Biochemist: The target is a leucine zipper domain-containing protein from Streptomyces, and the binder is an antibody Fv.

Target: MSHRNARLTVHGRRLLVERVRAGRPVAHVATEMGISRVTAHKWVRRWRTEGEQGLHDRSSQPRTTPHRTPAA

Starting design: VH: EVQLLESGGGVVQPGGSLRLSCAASGFTFSKHEMNWVRQAPGRGLEWVSAIGRSGDLMYYADSVKGRFTISRDNSKNTLYLQMNSLRAEDTAVYYCAKVDSKYSGGRYWSLLLYWGQGTLVTVSS VL: DIVMTQSPLSLPVTPGEPASISCRSSQSLLDDDGDNQLDWYLQKPGQSPQLLIYLGSNRYSGVPDRFSGSGSGTDFTLKISRVEAEDVGVYYCMQNLTTLYTFGQGTRLEIK

Structure prediction before any mutation:
Amino acid sequence: MSHRNARLTVHGRRLLVERVRAGRPVAHVATEMGISRVTAHKWVRRWRTEGEQGLHDRSSQPRTTPHRTPAA
Amino acid sequence: EVQLLESGGGVVQPGGSLRLSCAASGFTFSKHEMNWVRQAPGRGLEWVSAIGRSGDLMYYADSVKGRFTISRDNSKNTLYLQMNSLRAEDTAVYYCAKVDSKYSGGRYWSLLLYWGQGTLVTVSS
Amino acid sequence: DIVMTQSPLSLPVTPGEPASISCRSSQSLLDDDGDNQLDWYLQKPGQSPQLLIYLGSNRYSGVPDRFSGSGSGTDFTLKISRVEAEDVGVYYCMQNLTTLYTFGQGTRLEIK
């Protein structure tokens, strides 16, 4: 297996998270799946925070910006 | 209005145990990651533990691993921290903290946005 | 584990003067989306921490524009262009790049 910067599909992200939820270290699962530790940590954090919905790519969506615009 | 109310702090001898609780209201508790953060008197913040919304994906700081257990009961909107084998260096105010996340412009951000008032644990030698 | 180092640890300031706080991480906080997973918090006396800056440089809602964050990778700076009395407290940087969060030691800002 080669080490690559290719982005995981939603299915791949779910598989990553399932392996970690079974009690496996994030770094070990990252190695098995040929992705960086940073990428693996990102998807685990997204699941921890958002569940399944956190595993999907997002397009720009209407949001309240967290930065307030100064009035004057 | 998000409210987080910690309880269960007190004075305990080294080697003792305590269980902290955090009662949550004003949001859908079961949809949010929860965290414990502590602050020793006169010292800085130290992250302690995180738990995923479903009660899994539990992570701990090295300083507490094997001694502390985070858990939650989503039916009671309550976060817990079981602290065993307490040491003098565990003396701190313990805060319950709620994670908020947002998506904007293709960016994800996840923040310890709401904090309780804290509960004091004193491990007295 | 990622170590977060702040300087200075104590920062006395005259009101109206600028202040600058440095935060350095033991490894890059840049994620694979190009975002720095570095946030800044303020803990005012007697209060719980509150968010100021997220993703290195973005002000949270309601934070005055005299606060700004900059830097990338391993070196980050929080600046206050003109310190006011209400800015007194302890400032923390925090990383959330991994599944383990880490705070810096804190910088106590005081009026002198």
């Amino acid at each position: 297996m080669s080490h690559r910067n290719a982005r995981l599909t939603v299915h791949g992200r779910r598989l990553l998270v399932e392996r970690v939820r079974a009690g496996r270290p994030v770094a070990h699962v990252a190695t098995e799946m040929g992705i960086s530790r940073v990428t693996a940590h990102k998807w685990v954090r997204r699941w921890r925070t958002e569940g399944e919905q956190g595993l999907h790519d997002r397009s720009s969506q209407p949001r309240t910006t967290p930065h307030r615009t100064p009035a004057a | 209005e998000v409210q987080l109310l910690e309880s269960g702090g007190g004075v305990v001898q080294p080697g003792g145990s305590l269980r902290l609780s955090c009662a949550a209201s004003g949001f859908t508790f079961s949809k949010h990651e929860m965290n414990w953060v502590r602050q020793a008197p006169g010292r800085g913040l130290e992250w302690v533990s995180a738990i995923g919304r479903s009660g899994d994906l539990m992570y701990y700081a090295d300083s507490v691993k094997g001694r502390f257990t985070i858990s939650r009961d989503n039916s009671k909107n309550t976060l817990y921290l079981q602290m065993n084998s307490l040491r003098a260096e565990d003396t701190a105010v313990y805060y319950c903290a709620k994670v908020d996340s947002k998506y904007s412009g293709g960016r994800y951000w996840s923040l310890l946005l709401y904090w309780g008032q804290g509960t004091l644990v004193t491990v007295s030698s | 584990d990622i170590v977060m180092t702040q300087s200075p640890l104590s920062l006395p300031v005259t009101p109206g003067e600028p202040a600058s706080i440095s935060c350095r991480s033991s490894q890059s906080l840049l994620d694979d989306d190009g975002d720095n997973q570095l946030d800044w918090y303020l803990q005012k006396p007697g209060q719980s921490p509150q968010l100021l800056i997220y993703l290195g440089s973005n002000r949270y809602s309601g934070v005055p524009d005299r606060f700004s964050g900059s830097g990338s990778g391993t070196d980050f700076t929080l600046k206050i262009s003109r310190v006011e009395a209400e800015d007194v407290g302890v400032y923390y940087c925090m990383q959330n790049l991994t599944t383990l969060y880490t705070f810096g030691q804190g910088t106590r800002l005081e009026i002198k």

Where does the antibody sit?

Structural biologist: On a mostly helical, arginine-rich surface that takes in Arg21 and the stretch from Val38 to Arg58. Every structure and binding outcome here comes from computation rather than experiment. H: and L: mark the antibody's heavy and light chains, target residues have no prefix, and numbering is sequential along each chain. The parent is the best design so far.

Biochemist: Gain, loss or no change from H:Y108S?

Structural biologist: A predicted loss, so the parent stays. H:Tyr108, in CDR-H3, lies against Arg46. Serine hydrogen-bonds to that arginine instead, but the pose shifts and H:Ala50 leaves Arg48. A small polar group seems a poor substitute for the ring's broad surface.

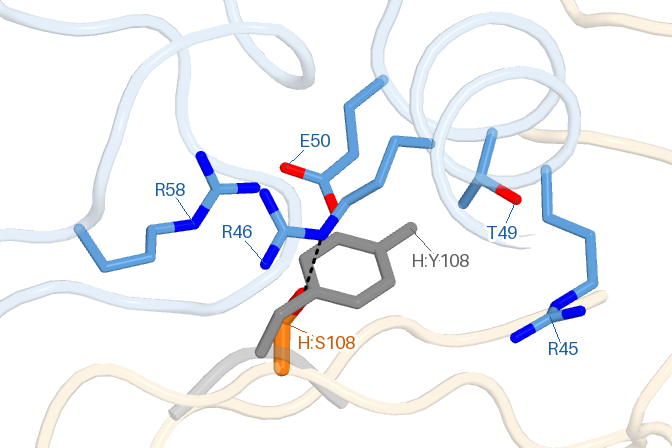
H:Y108S near Arg45, Arg46 and Thr49, with the old side chain gray, the new one orange and target residues blue. Throughout, dashed lines are the polar contacts of just the one model drawn; a bond that most other predictions lack is treated as absent in the text.

Biochemist: Is H:G52F/L:R59K predicted to be a stronger binder?

Structural biologist: No, a far weaker one in the model, and it is dropped. H:Gly52 in CDR-H2 grazes Arg48, while L:Arg59 in CDR-L2 has no consistent target contact. Phenylalanine may crowd the space beside Arg48, but the design cannot be placed reliably, and neither mutation is isolated.

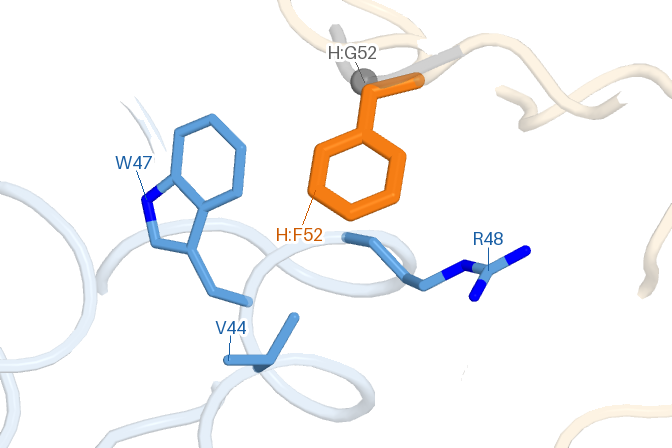
H:G52F beside Val44, Trp47 and Arg48.

Biochemist: Is H:A50L/H:Y59I/L:R59S/L:T98K stronger than the parent?

Structural biologist: No, it is predicted to be much weaker, so the parent stands. In the parent's CDR-H2, H:Ala50 rests on Arg48, and H:Tyr59 on Val44 and Arg48. L:Thr98 in CDR-L3 meets His41 and hydrogen-bonds to Arg45 through its backbone, while L:Arg59 makes no lasting contact. No dependable pose emerges. Reshaped packing around Arg48 and a lysine facing a positive surface are both plausible causes.

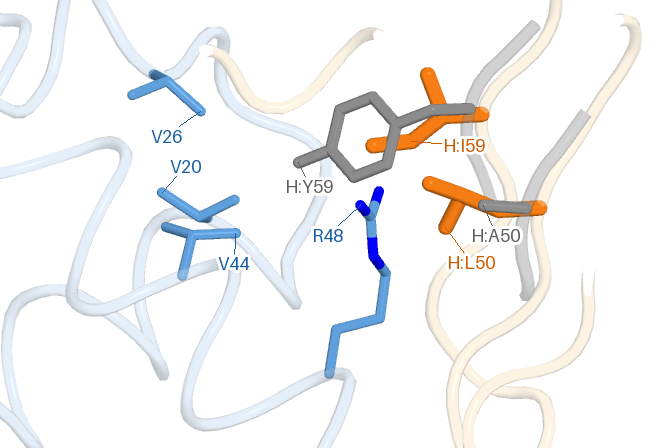
H:Y59I/H:A50L laid onto the parent's pose, with Val20, Val26, Val44 and Arg48.

Biochemist: How does H:L57Y/H:Y103Q/L:D32Q/L:Y54L fare against the parent?

Structural biologist: Far worse in the prediction, and none of it is kept. H:Leu57 in CDR-H2 nestles among Arg21, Val44, Trp47 and Arg48, and H:Tyr103 in CDR-H3 leans on Arg58. L:Asp32 in CDR-L1 hydrogen-bonds to Thr39 and forms a salt bridge with Lys42, whereas framework L:Tyr54 has no stable contact. Glutamine cannot keep that salt bridge, and tyrosine may be too bulky for the leucine's place, but the new pose is too uncertain to tell.

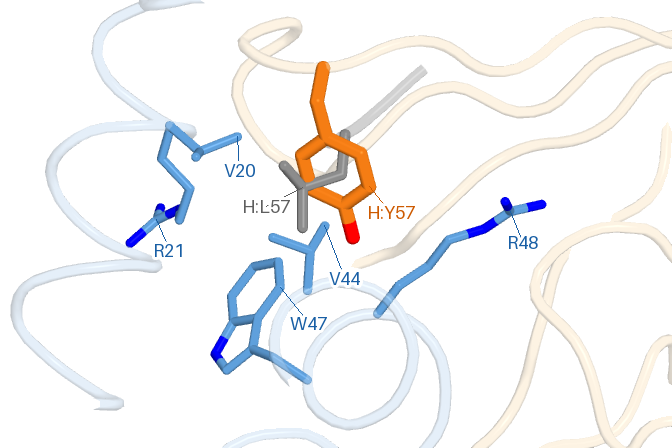
H:L57Y among Val20, Arg21, Val44, Trp47 and Arg48.

Biochemist: Imagine the parent with only H:L57V/H:Y59K. How would its affinity compare?

Structural biologist: The computed affinity is much lower, so the parent is unchanged. Both original side chains cover Val44 and Arg48. Valine has less reach, and lysine replaces an aromatic ring with a positive charge near an arginine. That could undo the CDR-H2 patch, though there is no trustworthy pose to confirm it.

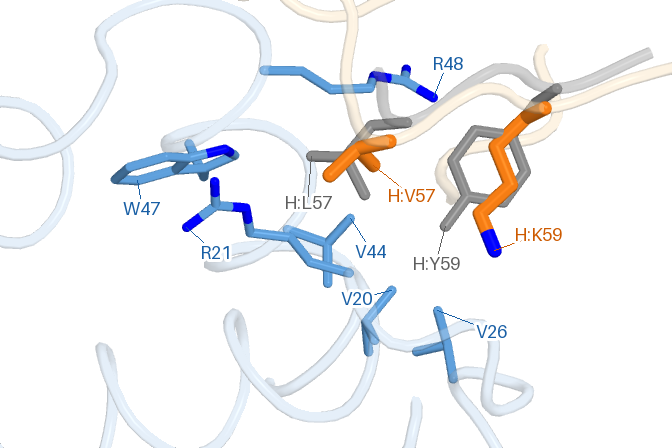
H:L57V/H:Y59K with Arg21, Val44, Trp47 and Arg48.

Biochemist: Gain, loss or no change from H:S104G?

Structural biologist: Essentially no predicted change, and serine stays. H:Ser104 in CDR-H3 has no regular partner, and glycine only brushes Gln61 and Arg63. H:Ser110 gains a hydrogen bond to Arg45, while the L:Leu97 backbone loses its own and H:Ala50 comes off Arg48. These changes may roughly cancel.

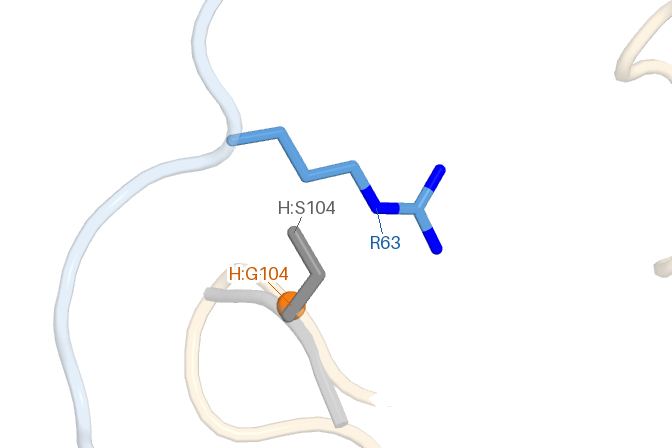
H:S104G near Arg63.

Biochemist: Is H:Y103I a stronger binder?

Structural biologist: Yes, it is predicted to be stronger and becomes the parent. Where tyrosine lies on Arg58, isoleucine settles against Glu50 and Gly54, suggesting that a compact, branched hydrophobe fits this helix end better. H:Leu57 also reaches Val20, and H:Arg53 gains a hydrogen bond to the Thr49 backbone. H:Glu33 trades its hydrogen bond to Thr49 for packing, and H:Ala50 loses Arg48.

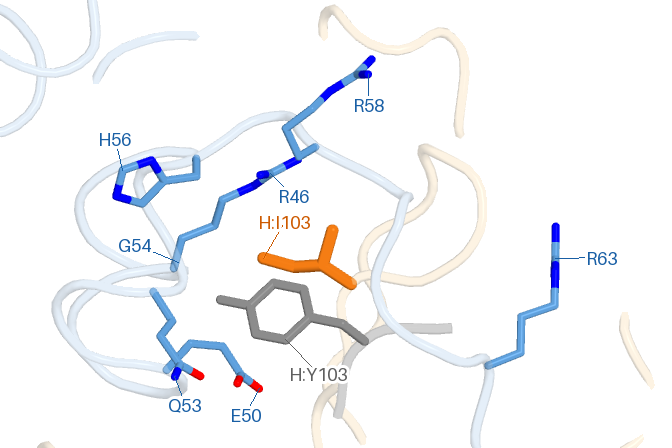
H:Y103I with Arg46, Glu50, Gly54 and Arg58.

Biochemist: Is H:L57V alone stronger than this parent?

Structural biologist: No, it is modelled as far weaker, so leucine stays. Leucine spans Val20, Arg21, Trp47 and Arg48, but valine keeps only Arg21. The H:Lys102 backbone also loses a hydrogen bond to Glu50. Since this mutation stands alone, it suggests that leucine's extra reach matters and hydrophobicity is not enough.

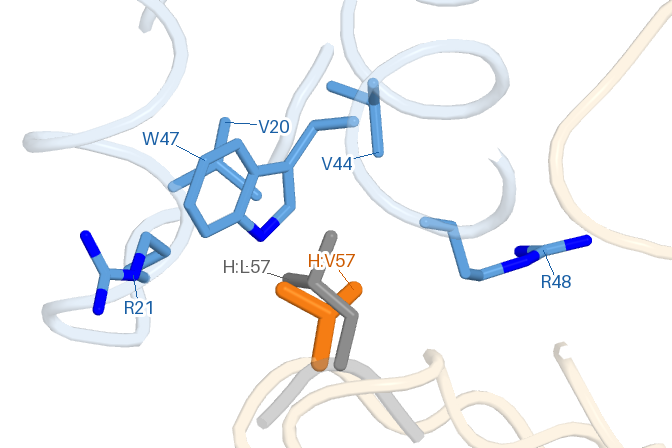
H:L57V among Val20, Arg21, Trp47 and Arg48.

Biochemist: Briefly, how does L:D31Y fare compared with the parent?

Structural biologist: Much worse by prediction, and it is set aside. L:Asp31 in CDR-L1 only skims Val38, and the mutant has no reliable placement, so the contacts don't explain the drop. Losing a negative charge near a basic target, or adding bulk, might contribute.

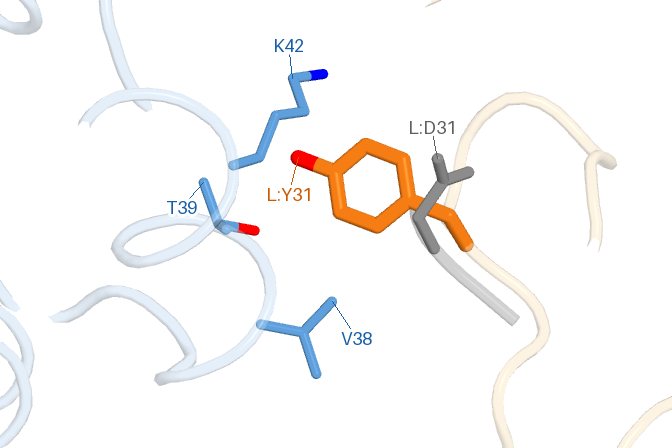
L:D31Y laid onto the parent's pose, near Val38, Thr39 and Lys42.

Biochemist: Suppose the only difference is H:D56P/H:S104P. What happens to affinity?

Structural biologist: It is expected to be far lower, and the parent holds. H:Asp56 in CDR-H2 forms a salt bridge with Arg21, which proline scarcely reaches. H:Pro104 loses serine's faint contact with Arg63. The pose moves: H:Arg53 loses its bond to the Thr49 backbone, H:Ser101 stops packing on Thr49, and H:Glu33 reverts to hydrogen-bonding it. The missing salt bridge is a likely factor, though either proline could also distort its loop.

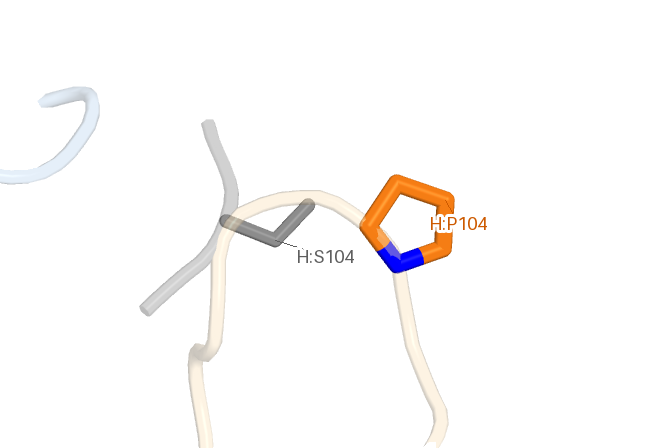
H:S104P, with the parent laid onto the new pose and no target residue close enough to draw.

Biochemist: Gain, loss or no change from H:S110A/L:N96Q?

Structural biologist: A computed gain, and both mutations carry forward. L:Asn96 in CDR-L3 holds Arg45 through its backbone. Glutamine keeps that bond and, being longer, adds a side-chain hydrogen bond and packing against the same arginine. In CDR-H3, H:Ser110 just grazes Thr49, and alanine grazes Arg45 too. The contacts point toward glutamine, but the two effects are not separated.

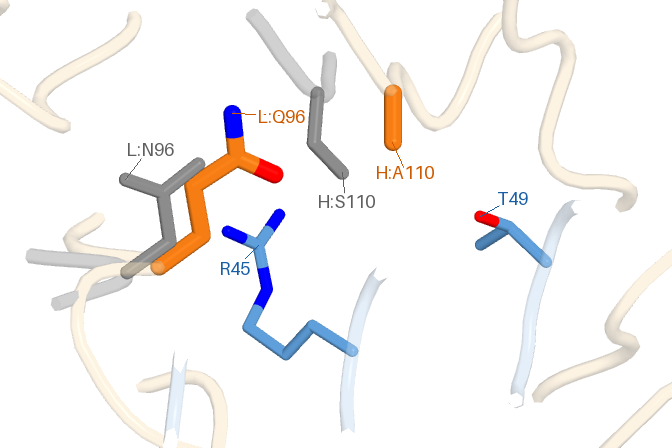
L:N96Q/H:S110A beside Arg45 and Thr49.

Biochemist: Is H:G106N/H:Y114S/L:L97I/L:Y101D a stronger binder?

Structural biologist: Yes, stronger in the prediction, making it the new parent. In CDR-L3, L:Tyr101 hardly meets Arg45 and Arg48, whereas aspartate forms a salt bridge with Arg45. L:Ile97 rests on Val38 as leucine does. In CDR-H3, H:Asn106 exchanges glycine's light contacts with Arg58 and Ser59 for equally light ones with Arg7, Arg46 and Asp57. H:Ser114 gives up tyrosine's packing on Arg68 and its bond to the Thr69 backbone.

Arg45 also gains packing from H:Tyr108 and backbone hydrogen bonds from L:Thr98 and L:Leu100, although it loses the L:Gln96 side-chain bond, and H:Leu57 leaves Trp47. Enclosing Arg45 and pairing its charge may outweigh the losses, but no single mutation can take the credit.

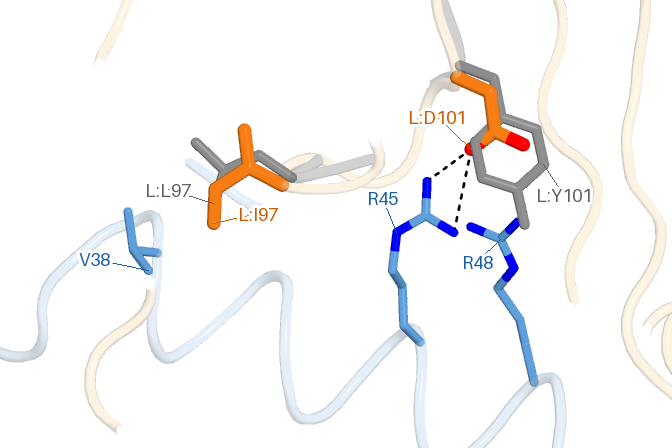
L:L97I/L:Y101D with Val38, Arg45 and Arg48.

Biochemist: Is H:W109I stronger than that parent?

Structural biologist: No, it is predicted to be weaker, so tryptophan remains. Neither residue at this CDR-H3 position touches the target consistently, so the contacts offer no explanation. Tryptophan might support the loop's shape.

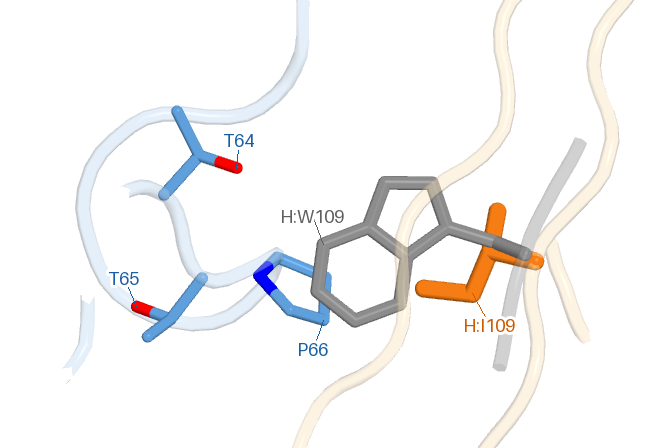
H:W109I with Thr64, Thr65 and Pro66.

Biochemist: How does H:Y108R/H:L113F/L:Y54L/L:T99P fare beside the parent?

Structural biologist: Far worse in the model, and it is discarded. H:Tyr108 lies across Arg45 and Arg46 and hydrogen-bonds to Thr49 and the Arg45 backbone. Arginine loses all of this, perhaps through charge repulsion. In CDR-L3, L:Pro99 retains the His41 packing and the backbone bond to Arg48, but loses Val44 and the backbone bond to His41, consistent with proline's lack of an amide hydrogen. H:Phe113 in CDR-H3 newly brushes Arg45, and framework L:Leu54 stays out of contact.

The pose shifts, pulling H:Tyr59 off Val44 and costing H:Asp56 its Arg21 packing and Trp47 hydrogen bond. A new H:Glu33 salt bridge with Arg45, plus packing of H:Trp109 on Arg46 and L:Asp31 on Val38, apparently cannot compensate.

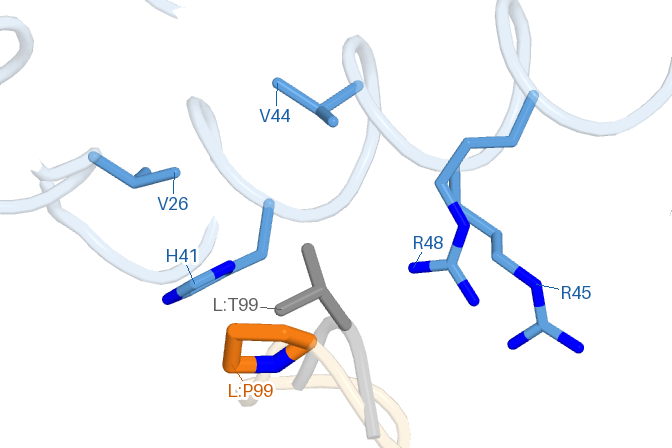
L:T99P near His41, Val44, Arg45 and Arg48.

Biochemist: Picture the parent changed only by H:G105D/L:L30H/L:I97V/L:T99D. How would affinity compare?

Structural biologist: Predicted affinity falls sharply, so the parent stays. H:Gly105 in CDR-H3 makes a backbone-to-backbone hydrogen bond with Arg58, while aspartate merely skims Ser59. L:Asp99 keeps threonine's backbone bonds and adds a hydrogen bond to His41, but loses Val44. L:Val97 still rests on Val38, which L:His30 in CDR-L1 only grazes, as leucine does. The pose moves, and although H:Ser101 gains packing on Glu50, the same H:Asp56 and H:Tyr59 contacts disappear. Added negative charge seems to be no guarantee, even against this basic surface.

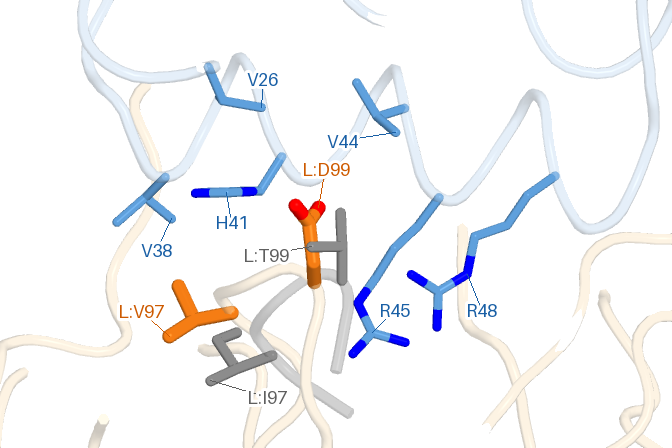
L:T99D/L:I97V with Val38, His41, Val44 and Arg48.

Biochemist: Gain, loss or no change from L:L100T?

Structural biologist: No real change is predicted, and leucine is retained. This CDR-L3 position bonds to Arg45 through its backbone in both designs, which probably explains why the swap matters little.

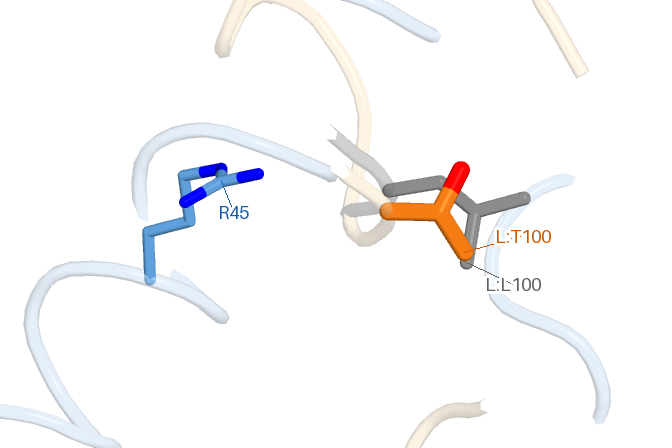
L:L100T beside Arg45.

Biochemist: Which design comes out best overall?

Structural biologist: The one carrying H:Y103I/H:G106N/H:S110A/H:Y114S/L:N96Q/L:L97I/L:Y101D. It is predicted to bind far better than the start, with a confidently modelled interface.

Its sequence: VH: EVQLLESGGGVVQPGGSLRLSCAASGFTFSKHEMNWVRQAPGRGLEWVSAIGRSGDLMYYADSVKGRFTISRDNSKNTLYLQMNSLRAEDTAVYYCAKVDSKISGNRYWALLLSWGQGTLVTVSS VL: DIVMTQSPLSLPVTPGEPASISCRSSQSLLDDDGDNQLDWYLQKPGQSPQLLIYLGSNRYSGVPDRFSGSGSGTDFTLKISRVEAEDVGVYYCMQQITTLDTFGQGTRLEIK

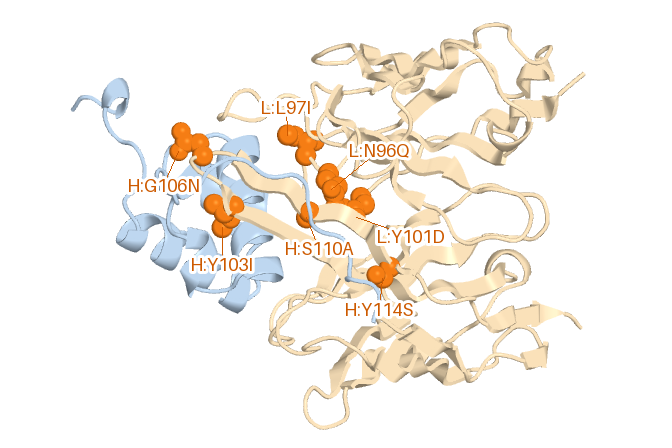
The whole final complex, with the target pale blue, the binder pale orange and side chains that differ from the start as orange spheres.

Biochemist: So what does this target want from a binder?

Structural biologist: The predictions favor acidic side chains placed to meet particular basic ones: H:Glu33 with Arg48, H:Asp56 with Arg21, L:Asp32 and L:Asp33 with Lys42, and L:Asp101 with Arg45. The CDR-L3 backbone supplies hydrogen bonds to His41, Arg45 and Arg48, while L:Gln96 lies along Arg45.

They also favor well-fitted packing: leucine's reach at H:57, a branched hydrophobe at H:103, and tyrosine at H:108 over Arg45 and Arg46. H:Tyr59 and L:Thr99 cover Val44, and L:Asp31 and H:Trp109 are worth keeping despite little direct contact.

They argue against shrinking H:Leu57 or H:Tyr108. More tentatively, since these mutations come in combinations, they disfavor replacing H:Gly52 or H:Gly105, putting proline in the contact loops, and adding positive charge opposite the target's arginines.